# Editing a nanobody against a plastid lipid-associated protein from *Fistulifera solaris*

An exposed tryptophan is the most distinctive feature of the site studied here. It belongs to a plastid lipid-associated protein/fibrillin conserved domain-containing protein from *Fistulifera solaris*, and the sequence below may be one domain of it. Fibrillins of this family are associated with lipids in plastids. The binder was a nanobody, a single antibody domain that reaches its target mainly through three loops, CDR1, CDR2 and CDR3. Both the complexes and the verdicts on binding came from computer modeling; nothing was measured. Residues are numbered sequentially along each chain as shown.

Target sequence: MPSRKSVAFLLVWSFISTSCQAFNVLQRVSPKAPLKQQLLQLCRQKPERATIESYVDQLAPLSPVQATAASPLLQKKWKLQYTTEKEINLFIDQGWSPPGSIYQIIDGNRLENCIPFVNGGSLGVQGTLSIPDRAGQRTNFVFSEATLDLGRWGSYRIPPVGQGWFDTLYLDRDLRIDINSRNDLLICTAER

Starting nanobody sequence: EVQLLESGGGLVQPGGSLRLSCAASGRTFSRLAIGWFRQAPGKGREFVATIFVPFDATYYGDSVKGRFTISRDNSKNTAYLQMNSLRAEDTAVYYCAALATVEDDSGNYPLLAYWGQGTQVTVSS

Structure prediction before any mutation:
């Protein structure tokens, strides 16, 4: 029976050929702009995930911070610029939330996610964070509470059940790139 | 344009039941919430029930909890209000409503409330 090394070798050859074809699709990127600026410009254009992943792969080894989960740079308000999470994208795609309005606040071990609505309502989710003993890229979270504010249509507290983690693959003062336990990408910029 | 058409109102005895329907038609971009409000004579419009569309979650006003049930048929773009154990104080004009985005003349997508014409529910002996 064929060894796993033989199968892996064949897949490497196939991926190389596929990568060459995918490279032609990426030709619209300007090589003159810094990678961060190119990525953020691309996020505004409803890009394919593969194109975003190409930039993430290039930026991740350039992260100024390697043990990102423990970094004080995470301690701020983060505006969501791009995600693959279908549930979050629904609010933008349906016109319920303004583009660029979705945010996360990290403050100590507290996490607050917010999806604002165009009419002034919102969906807020709160949770707590923890970091493994050996600092790396991974932050664990547990959601504890959600609040739905629909204005004249009522305000409701709902108990969200959920937990997971995110790995922060790139982190500087202004840009954060995560992949989470659902294999979703998130690209966020700092708000000051 | 969003058009909402209520049906199913009428006269019923105390303790009886009615089922209201709200059919939506016309051009809509998306609904965030679908709901029912009511207005009794001499009173303001009172929240009755809503569906928050993203989670398909239902919420009720205190005066109707346990007696009324809101539901929808996703395939027919129709919402329902099942009203059980009706009381005289439930007498009102019932309005279907949708909180939805629609493109305006400037190409923006404001999130606005849209209302039906209302249907009369009368609970009397």
């Amino acid at each position: 029976m064929p060894s796993r090394k033989s199968v892996a070798f064949l897949l490497v050859w196939s991926f190389i050929s596929t990568s060459c074809q995918a490279f032609n699709v990426l030709q619209r990127v300007s090589p003159k702009a810094p990678l961060k600026q190119q990525l953020l410009q691309l996020c505004r254009q409803k890009p394919e995930r593969a194109t975003i992943e190409s930039y993430v792969d290039q930026l991740a080894p350039l992260s100024p911070v390697q043990a990102t989960a423990a970094s004080p740079l995470l301690q701020k308000k983060w505006k969501l610029q791009y995600t693959t999470e279908k549930e979050i994208n629904l609010f933008i795609d349906q016109g319920w939330s303004p583009p660029g309005s979705i945010y996360q606040i990290i403050d100590g071990n507290r996490l607050e996610n917010c999806i604002p609505f165009v009419n002034g309502g919102s969906l807020g989710v709160q949770g707590t964070l923890s970091i493994p003993d050996r600092a790396g890229q991974r932050t664990n979270f547990v959601f504890s509470e959600a609040t739905l504010d629909l204005g004249r249509w009522g305000s409701y507290r709902i108990p969200p059940v959920g937990q997971g983690w995110f790995d922060t693959l790139y982190l500087d003062r202004d840009l954060r790139i995560d992949i989470n336990s659902r294999n979703d990408l998130l690209i966020c910029t700092a708000e000051r | 344009e969003v058009q909402l058409l209520e049906s199913g109102g009428g006269l019923v005895q105390p303790g009886g039941s009615l089922r209201l329907s709200c059919a939506a038609s016309g051009r809509t971009f998306s609904r965030l919430a679908i709901g029912w409000f009511r207005q009794a004579p001499g009173k303001g419009r009172e929240f009755v029930a809503t569906i928050f569309v993203p989670f398909d979650a239902t919420y009720y006003g205190d005066s109707v909890k346990g007696r009324f049930t809101i539901s929808r048929d996703n395939s027919k773009n129709t919402a329902y209000l099942q009203m059980n154990s009706l009381r005289a104080e439930d007498t009102a004009v019932y309005y279907c409503a949708a909180l939805a985005t629609v493109e305006d003349d400037s190409g923006n997508y404001p999130l606005l409330a849209y209302w039906g014409q209302g249907t009369q529910v009368t609970v009397s002996s």

## The site and the starting interface

The tryptophan is W153, on a target strand. In the starting model, six binder residues packed on it: A33 of CDR1, F37 and F47 of the framework, T50 of CDR2, and A97 and L99 of CDR3. Its neighbor R152 supplied a positive charge that no binder residue yet engaged. To one side lay a largely nonpolar patch of F91, F117, L148 and L150, covered mostly by F52 of CDR2. W96, Q94 and G95 formed another edge, met by S30, L32, P54 and T101, while L111 reached V118 and N119.

Each step below altered the best design so far, called the reference.

## A97I

The first edit replaced A97, a small CDR3 residue that packed on W153, with the bulkier, branched isoleucine. The edited nanobody was much less likely to bind, by the model, and the reference was unchanged. No reliable placement emerged for I97, so there were no new contacts to read. A plausible reason is size: the space beside W153 may not have admitted the larger side chain.

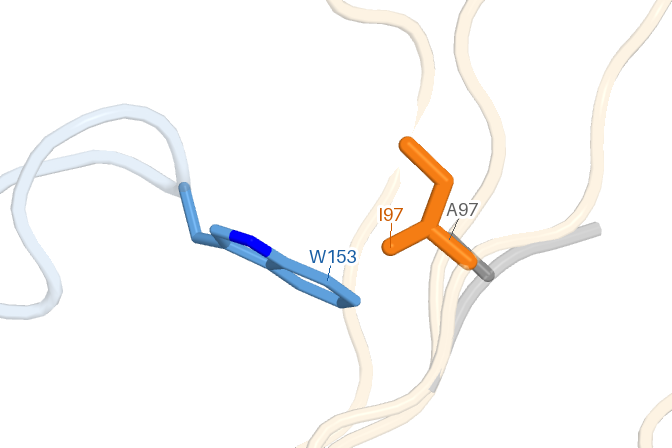
Close-up of A97I laid onto the earlier design's pose, with the old side chain in gray, the new one in orange and the target's W153 in blue. These views use one predicted model apiece and draw its polar contacts as dashes; the discussion ignores those that don't recur across predictions.

## S30V

S30, in CDR1, packed on Q94 and W96 of the target. This edit exchanged its small polar side chain for a nonpolar one of modest size. The change was predicted to destabilize the complex, and S30 stayed in the reference. V30 still touched both Q94 and W96, although the framework residue F47 no longer packed on W153. The loss of a polar group beside the polar Q94 may have contributed.

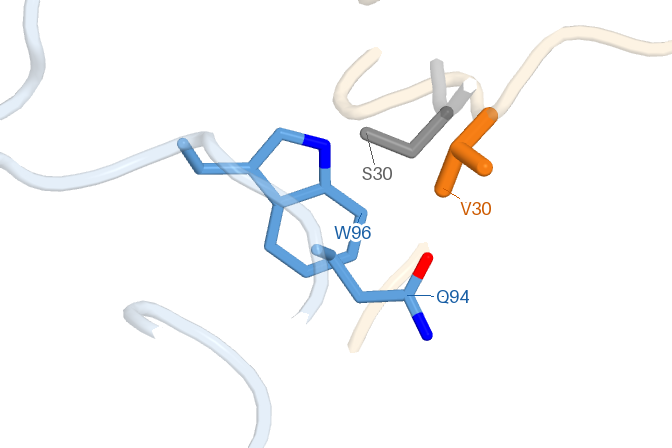
Close-up of S30V beside the target residues Q94 and W96.

## L99D

L99 of CDR3 was one of the residues packed on W153. Here it became aspartate, trading a greasy side chain for a negatively charged one. By the model, this version was more likely to bind, and it became the new reference.

D99 kept its packing on W153, formed hydrogen bonds to N119 and W153, and made a salt bridge with R152. The pose also shifted: the backbone of R31 now hydrogen-bonded to W96, L32 exchanged F117 for N119, and F37 gained contact with R152. The likeliest reason for the gain is charge, since an acid now faced the target's arginine.

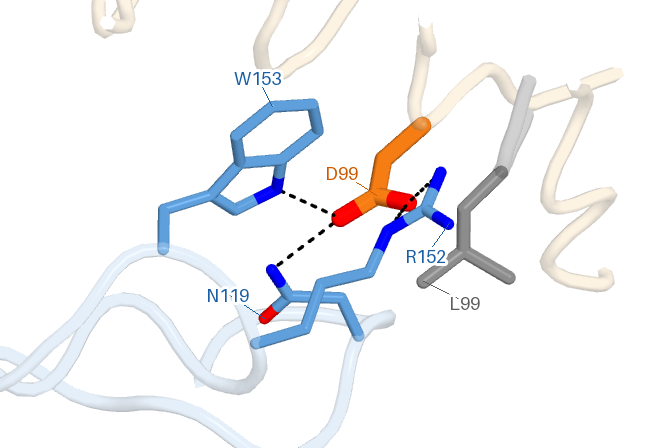
Close-up of L99D with the target residues N119, R152 and W153.

## G35D, Y59L and D99V

Three edits were made together on the reference carrying D99. G35, in CDR1, came only marginally near W153. Y59, in CDR2, packed on L148, L150 and Y156. D99 held the salt bridge and hydrogen bonds just described. They became aspartate, leucine and valine, respectively.

A large loss was predicted: the triple variant was much less likely to bind, and the reference stood. The model settled on no dependable pose, leaving the contacts of D35, L59 and V99 unknown. D99V removed the charge that had paired with R152, which may have hurt, but the step cannot divide the blame among the three edits.

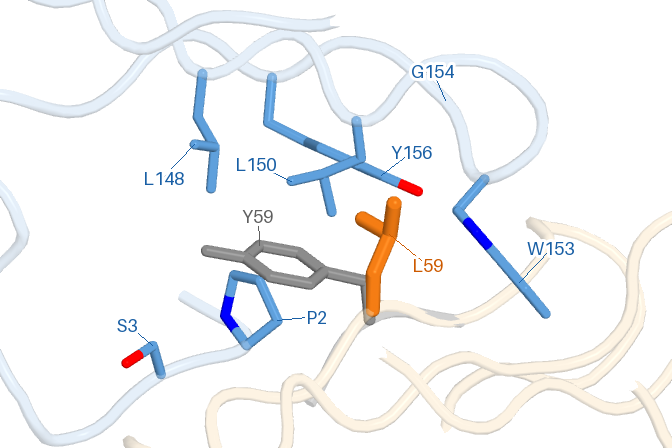
Close-up of Y59L laid onto the earlier design's pose, with the target residues P2, S3, L148, L150, W153, G154 and Y156.

## A33G

A33 sat in CDR1 and packed on W153. Glycine at this position removed its only side-chain carbon. For so small an edit the predicted penalty was large: the complex was strongly destabilized, and A33 was retained. G33 kept only a marginal contact with W153. The lost nonpolar surface against the tryptophan is a reasonable explanation.

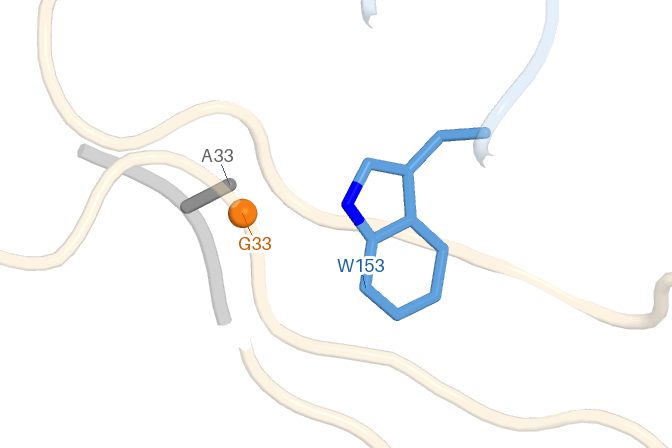
Close-up of A33G with the target's W153.

## S30D, I34D and D99S

This step again combined three edits. In the reference, S30 hydrogen-bonded to Q94, including its backbone, and to W96. I34, also in CDR1, made only slight contact with W153. D99 still bridged to R152. S30 and I34 both became aspartate, and D99 became serine.

The variant was much less likely to bind, by the model, and none of its edits was kept. D30 packed on Q94, and its backbone hydrogen-bonded to W96; D34 remained at the margin of W153; S99 packed on W153 but had neither the salt bridge nor the hydrogen bonds. Elsewhere, L32 regained F117 and T50 reached Y156, while F37 lost R152. The missing charge pair at position 99 probably mattered, though the two new acids in CDR1 may have mattered as well.

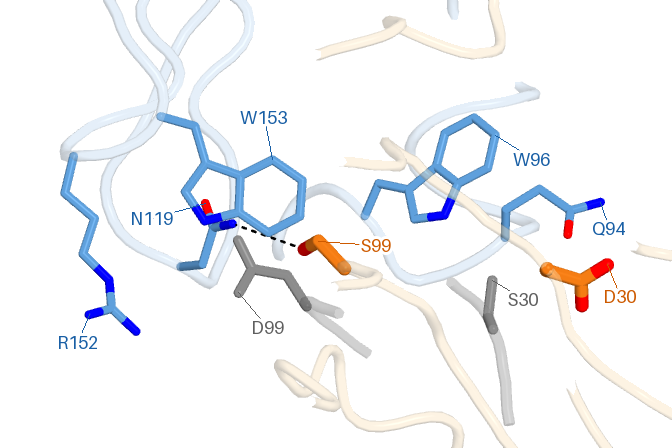
Close-up of S30D and D99S with the target residues Q94, W96, N119, R152 and W153.

## P54W

P54, in CDR2, packed on F91 and W96. Tryptophan there offered a much larger aromatic surface. Even so, the edit was predicted to destabilize the complex, and proline remained in the reference.

W54 in fact touched more of the target: it packed on L10, E87, I88, F91, W96 and I115, and hydrogen-bonded to the backbone of E87. In exchange, F55 lost its contacts with F91 and L148. The contact lists do not explain why the balance was unfavorable; they show only that a wider footprint did not bring a better prediction.

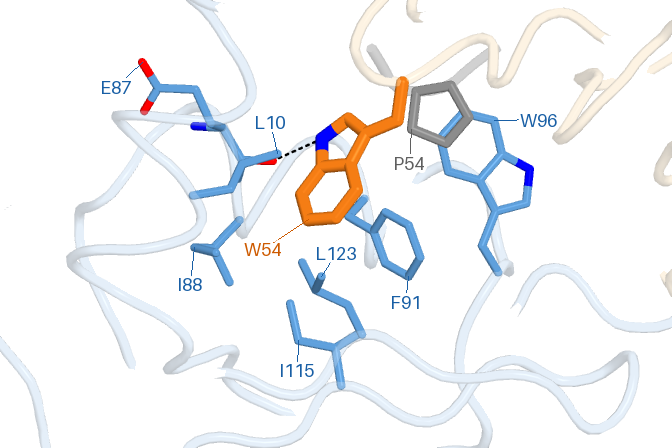
Close-up of P54W with the target residues L10, E87, I88, F91, W96, I115 and L123.

## D56Y

D56 lay in CDR2 and had no steady contact with the target. The edit put a large aromatic tyrosine in place of this small acid. The model rated the result much less likely to bind, so D56 stayed. No trustworthy pose was found for Y56, and because the original residue touched nothing consistently, the contacts offer no explanation.

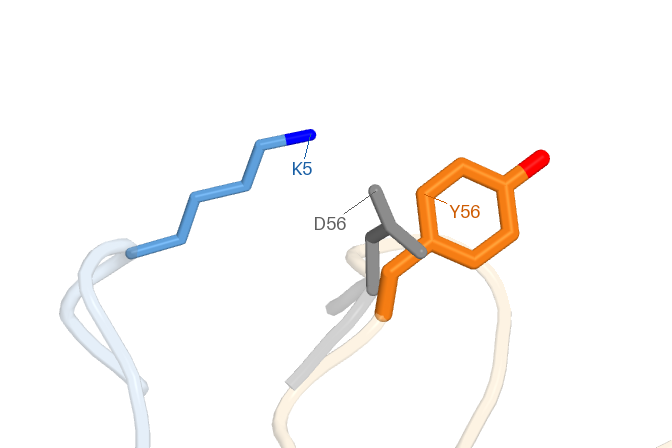
Close-up of D56Y laid onto the earlier design's pose, with the target's K5.

## Y59W, Y109H and L111T

Y59 packed on L148, L150 and Y156, Y109 had no steady partner, and L111 packed on V118 and N119. In one step they became tryptophan, histidine and threonine.

Predicted binding was essentially unchanged, and the reference was kept. W59 touched the same three residues as Y59, which fits one aromatic ring replacing another. H109 still lacked a steady contact. T111 kept V118 and N119 and added a hydrogen bond to the backbone of V118. Nearby, V53 gained W96 and F55 gained F117, while F52 lost L148. Small opposing effects could be hidden in this combined result.

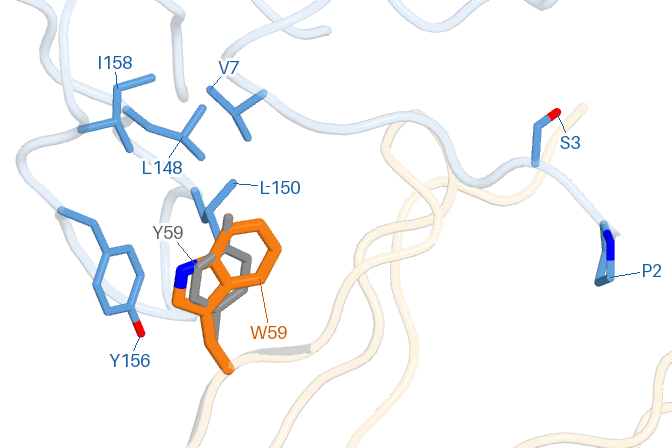
Close-up of Y59W with the target residues P2, S3, V7, L148, L150, Y156 and I158.

## G35I

G35, with its slight contact to W153, was edited alone this time, to isoleucine. The complex was predicted to be severely destabilized, and glycine was retained. I35 had no reliable modeled position. Bulk is the likely difficulty, since a branched side chain replaced a residue that has none.

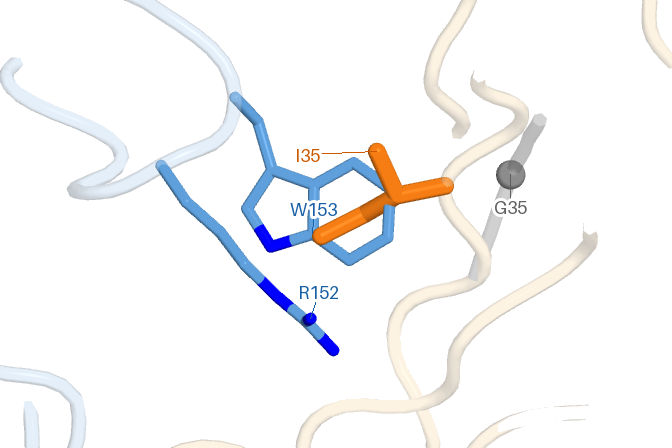
Close-up of G35I laid onto the earlier design's pose, with the target residues R152 and W153.

## P54V

Position 54 was revisited with valine, a nonpolar residue close to proline in size. P54 still packed on F91 and W96. The variant was much less likely to bind, by the model, and proline again stayed. V54 preserved both contacts, and the only listed loss was between F55 and L148. That seems too little to account for so large a drop, so the cause remains open.

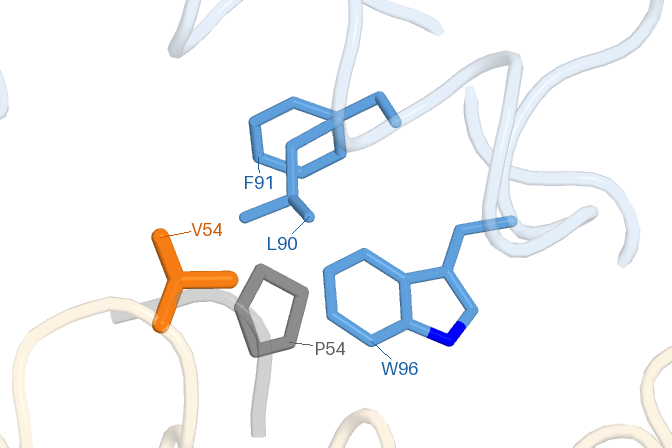
Close-up of P54V with the target residues L90, F91 and W96.

## F52Y, P54W and N108V

F52 packed on F117, L148 and L150, P54 on F91 and W96, and N108, in CDR3, on nothing steadily. The three became tyrosine, tryptophan and valine.

Together they were predicted to destabilize the complex strongly, and the reference did not change. No pose could be trusted, so the new contacts are unknown. P54W had already scored poorly alone. F52Y also placed a hydroxyl group near a nonpolar patch, which may have added to the loss, but its separate effect was not tested.

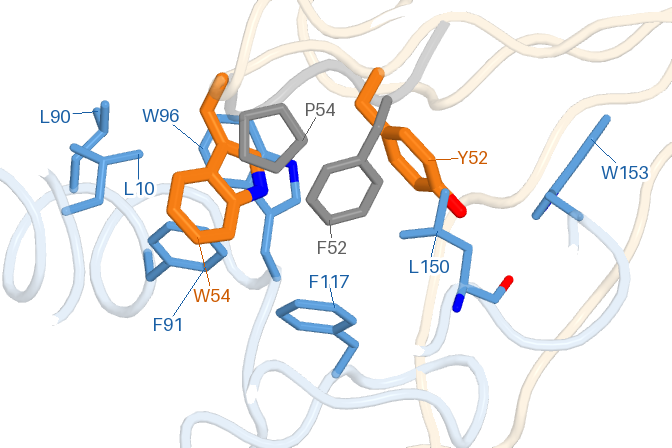
Close-up of F52Y and P54W laid onto the earlier design's pose, with the target residues L10, L90, F91, W96, F117, L150 and W153.

## I34F, A98G and D99K

I34 sat at the edge of W153, the backbone of A98 hydrogen-bonded to R152, and D99 supplied the salt bridge to that same arginine. The edits were to phenylalanine, glycine and lysine.

This combination was less likely to bind, by the model, and was not carried forward. F34 and G98 made only slight contact with W153, and the hydrogen bond from position 98 was gone. K99 packed on W153 and hydrogen-bonded to the backbone of L150. Placing a positive charge near R152 in place of a negative one probably counted against the variant, although the other two edits may have shared in the loss.

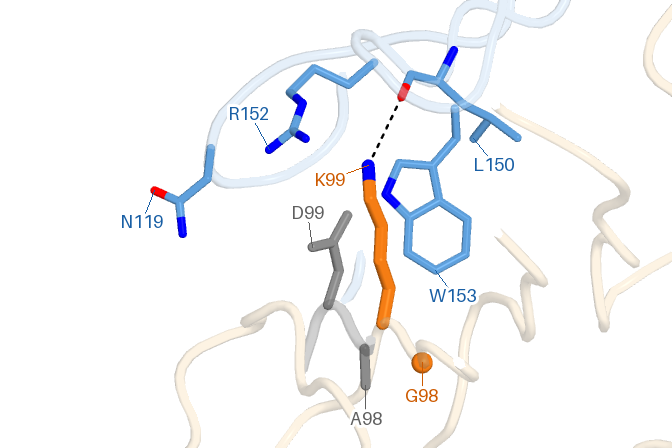
Close-up of A98G and D99K with the target residues N119, L150, R152 and W153.

## R31I, A33F and L111F

The backbone of R31 hydrogen-bonded to W96, A33 packed on W153, and L111 packed on V118 and N119. Isoleucine replaced the first, and phenylalanine the other two.

The complex was predicted to be destabilized, and the reference held. Yet the modeled contacts looked intact or richer: I31 kept the backbone hydrogen bond, F33 packed on N119 and L150 as well as W153, F111 kept both partners, and F52 gained F91. These contacts do not reveal the cause, nor which edit was responsible.

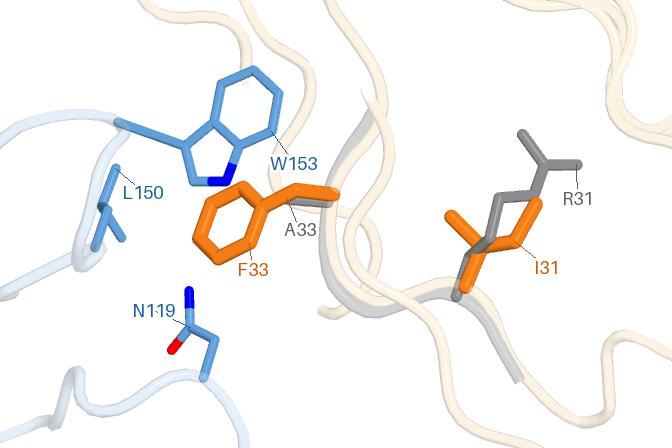
Close-up of R31I and A33F with the target residues N119, L150 and W153.

## A33L

Here position 33 was edited alone, from alanine to leucine. A33 packed only on W153. By the model, the leucine version was more likely to bind, and it became the reference.

L33 packed on both L150 and W153, while the backbone of Y114 lost its hydrogen bond to R152. The extra nonpolar surface laid against two nonpolar target residues is the probable source of the improvement.

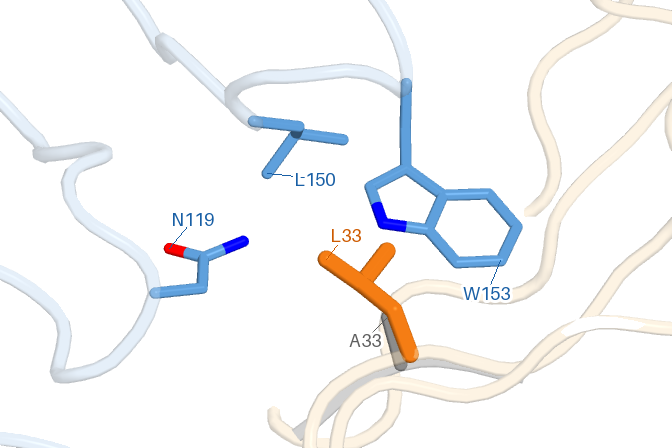
Close-up of A33L with the target residues N119, L150 and W153.

## A97T, V102Y and L111Y

Three CDR3 edits were added to the reference carrying L33 and D99. A97 packed on W153, V102 had no steady contact, and L111 packed on V118 and N119. They became threonine, tyrosine and tyrosine.

The set was predicted to stabilize the complex, and all three edits entered the reference. T97 packed on R152 and W153 and hydrogen-bonded to R152. Y102 still had no steady partner, and Y111 kept V118 and N119. The new polar contact from T97 is the clearest visible change and may have helped, but the gain belongs to the set, since no edit was tested separately.

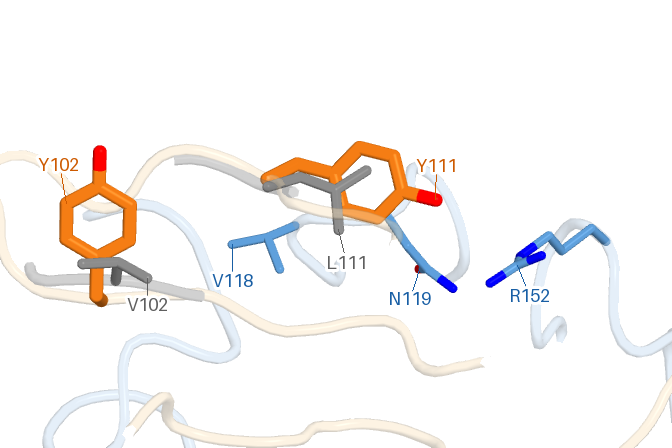
Close-up of V102Y and L111Y with the target residues V118, N119 and R152.

## D99A

D99 now packed on N119 and W153, hydrogen-bonded to both, and bridged to R152. Alanine removed its charge and most of its side chain. The edited complex was less likely to bind, by the model, and D99 was kept. A99 made only slight contact with W153. T97 also lost its contacts with R152, as did the backbone of A98. Loss of the acid opposite R152 is the simplest explanation.

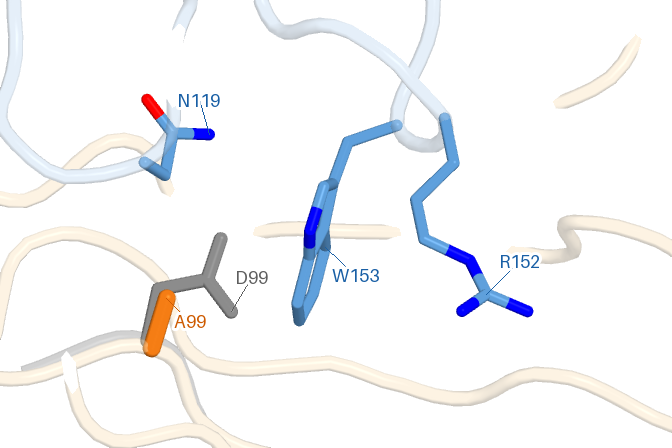
Close-up of D99A with the target residues N119, R152 and W153.

## The best design

The best design was therefore the reference with five edits to the starting nanobody: A33L, A97T, L99D, V102Y and L111Y. It was predicted to be far more likely to bind than the start.

Final nanobody sequence: EVQLLESGGGLVQPGGSLRLSCAASGRTFSRLLIGWFRQAPGKGREFVATIFVPFDATYYGDSVKGRFTISRDNSKNTAYLQMNSLRAEDTAVYYCTADATYEDDSGNYPYLAYWGQGTQVTVSS

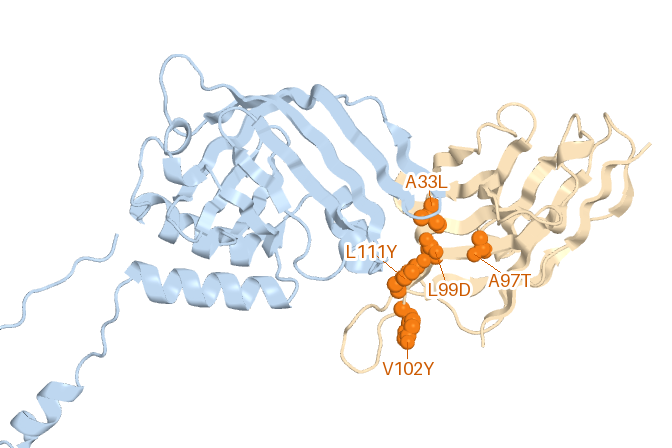
The whole final complex, with the target in pale blue, the binder in pale orange and the side chains that differ from the start as orange spheres.

## What this target wants from a binder

The predictions favor a binder that covers W153 with nonpolar surface and answers R152 with a negative charge. Binder position 99 carried the clearest lesson. Aspartate improved on leucine, and alanine was worse than aspartate, each in a single edit; serine, valine and lysine appeared only in losing combinations.

At position 33, the predictions favor a medium-sized nonpolar side chain. Leucine improved on alanine and glycine was much worse, while phenylalanine fell short only alongside other edits. Position 97 appears to suit a compact residue with some polarity: isoleucine did badly in the starting design, and threonine belonged to a winning set. Glycine is favored at position 35, where isoleucine failed alone and aspartate failed in company.

Around the edges, serine at 30 was preferred to valine, and proline at 54 to both valine and tryptophan. Aspartate at 56 is best left alone, at least in preference to tyrosine, though the contacts do not say why. F52 covers the nonpolar patch and is a sensible residue to keep, with only a combined edit as evidence. An aromatic residue at 59 seems suitable, since tryptophan appeared in a neutral set and leucine in a losing one. Position 111 accepted tyrosine in a winning set and threonine in a neutral one, and the value of tyrosine at 102 remains unresolved.

The predictions warn against bulk at 35, loss of the acid at 99, and the assumption that more contacts mean better binding, which P54W contradicted.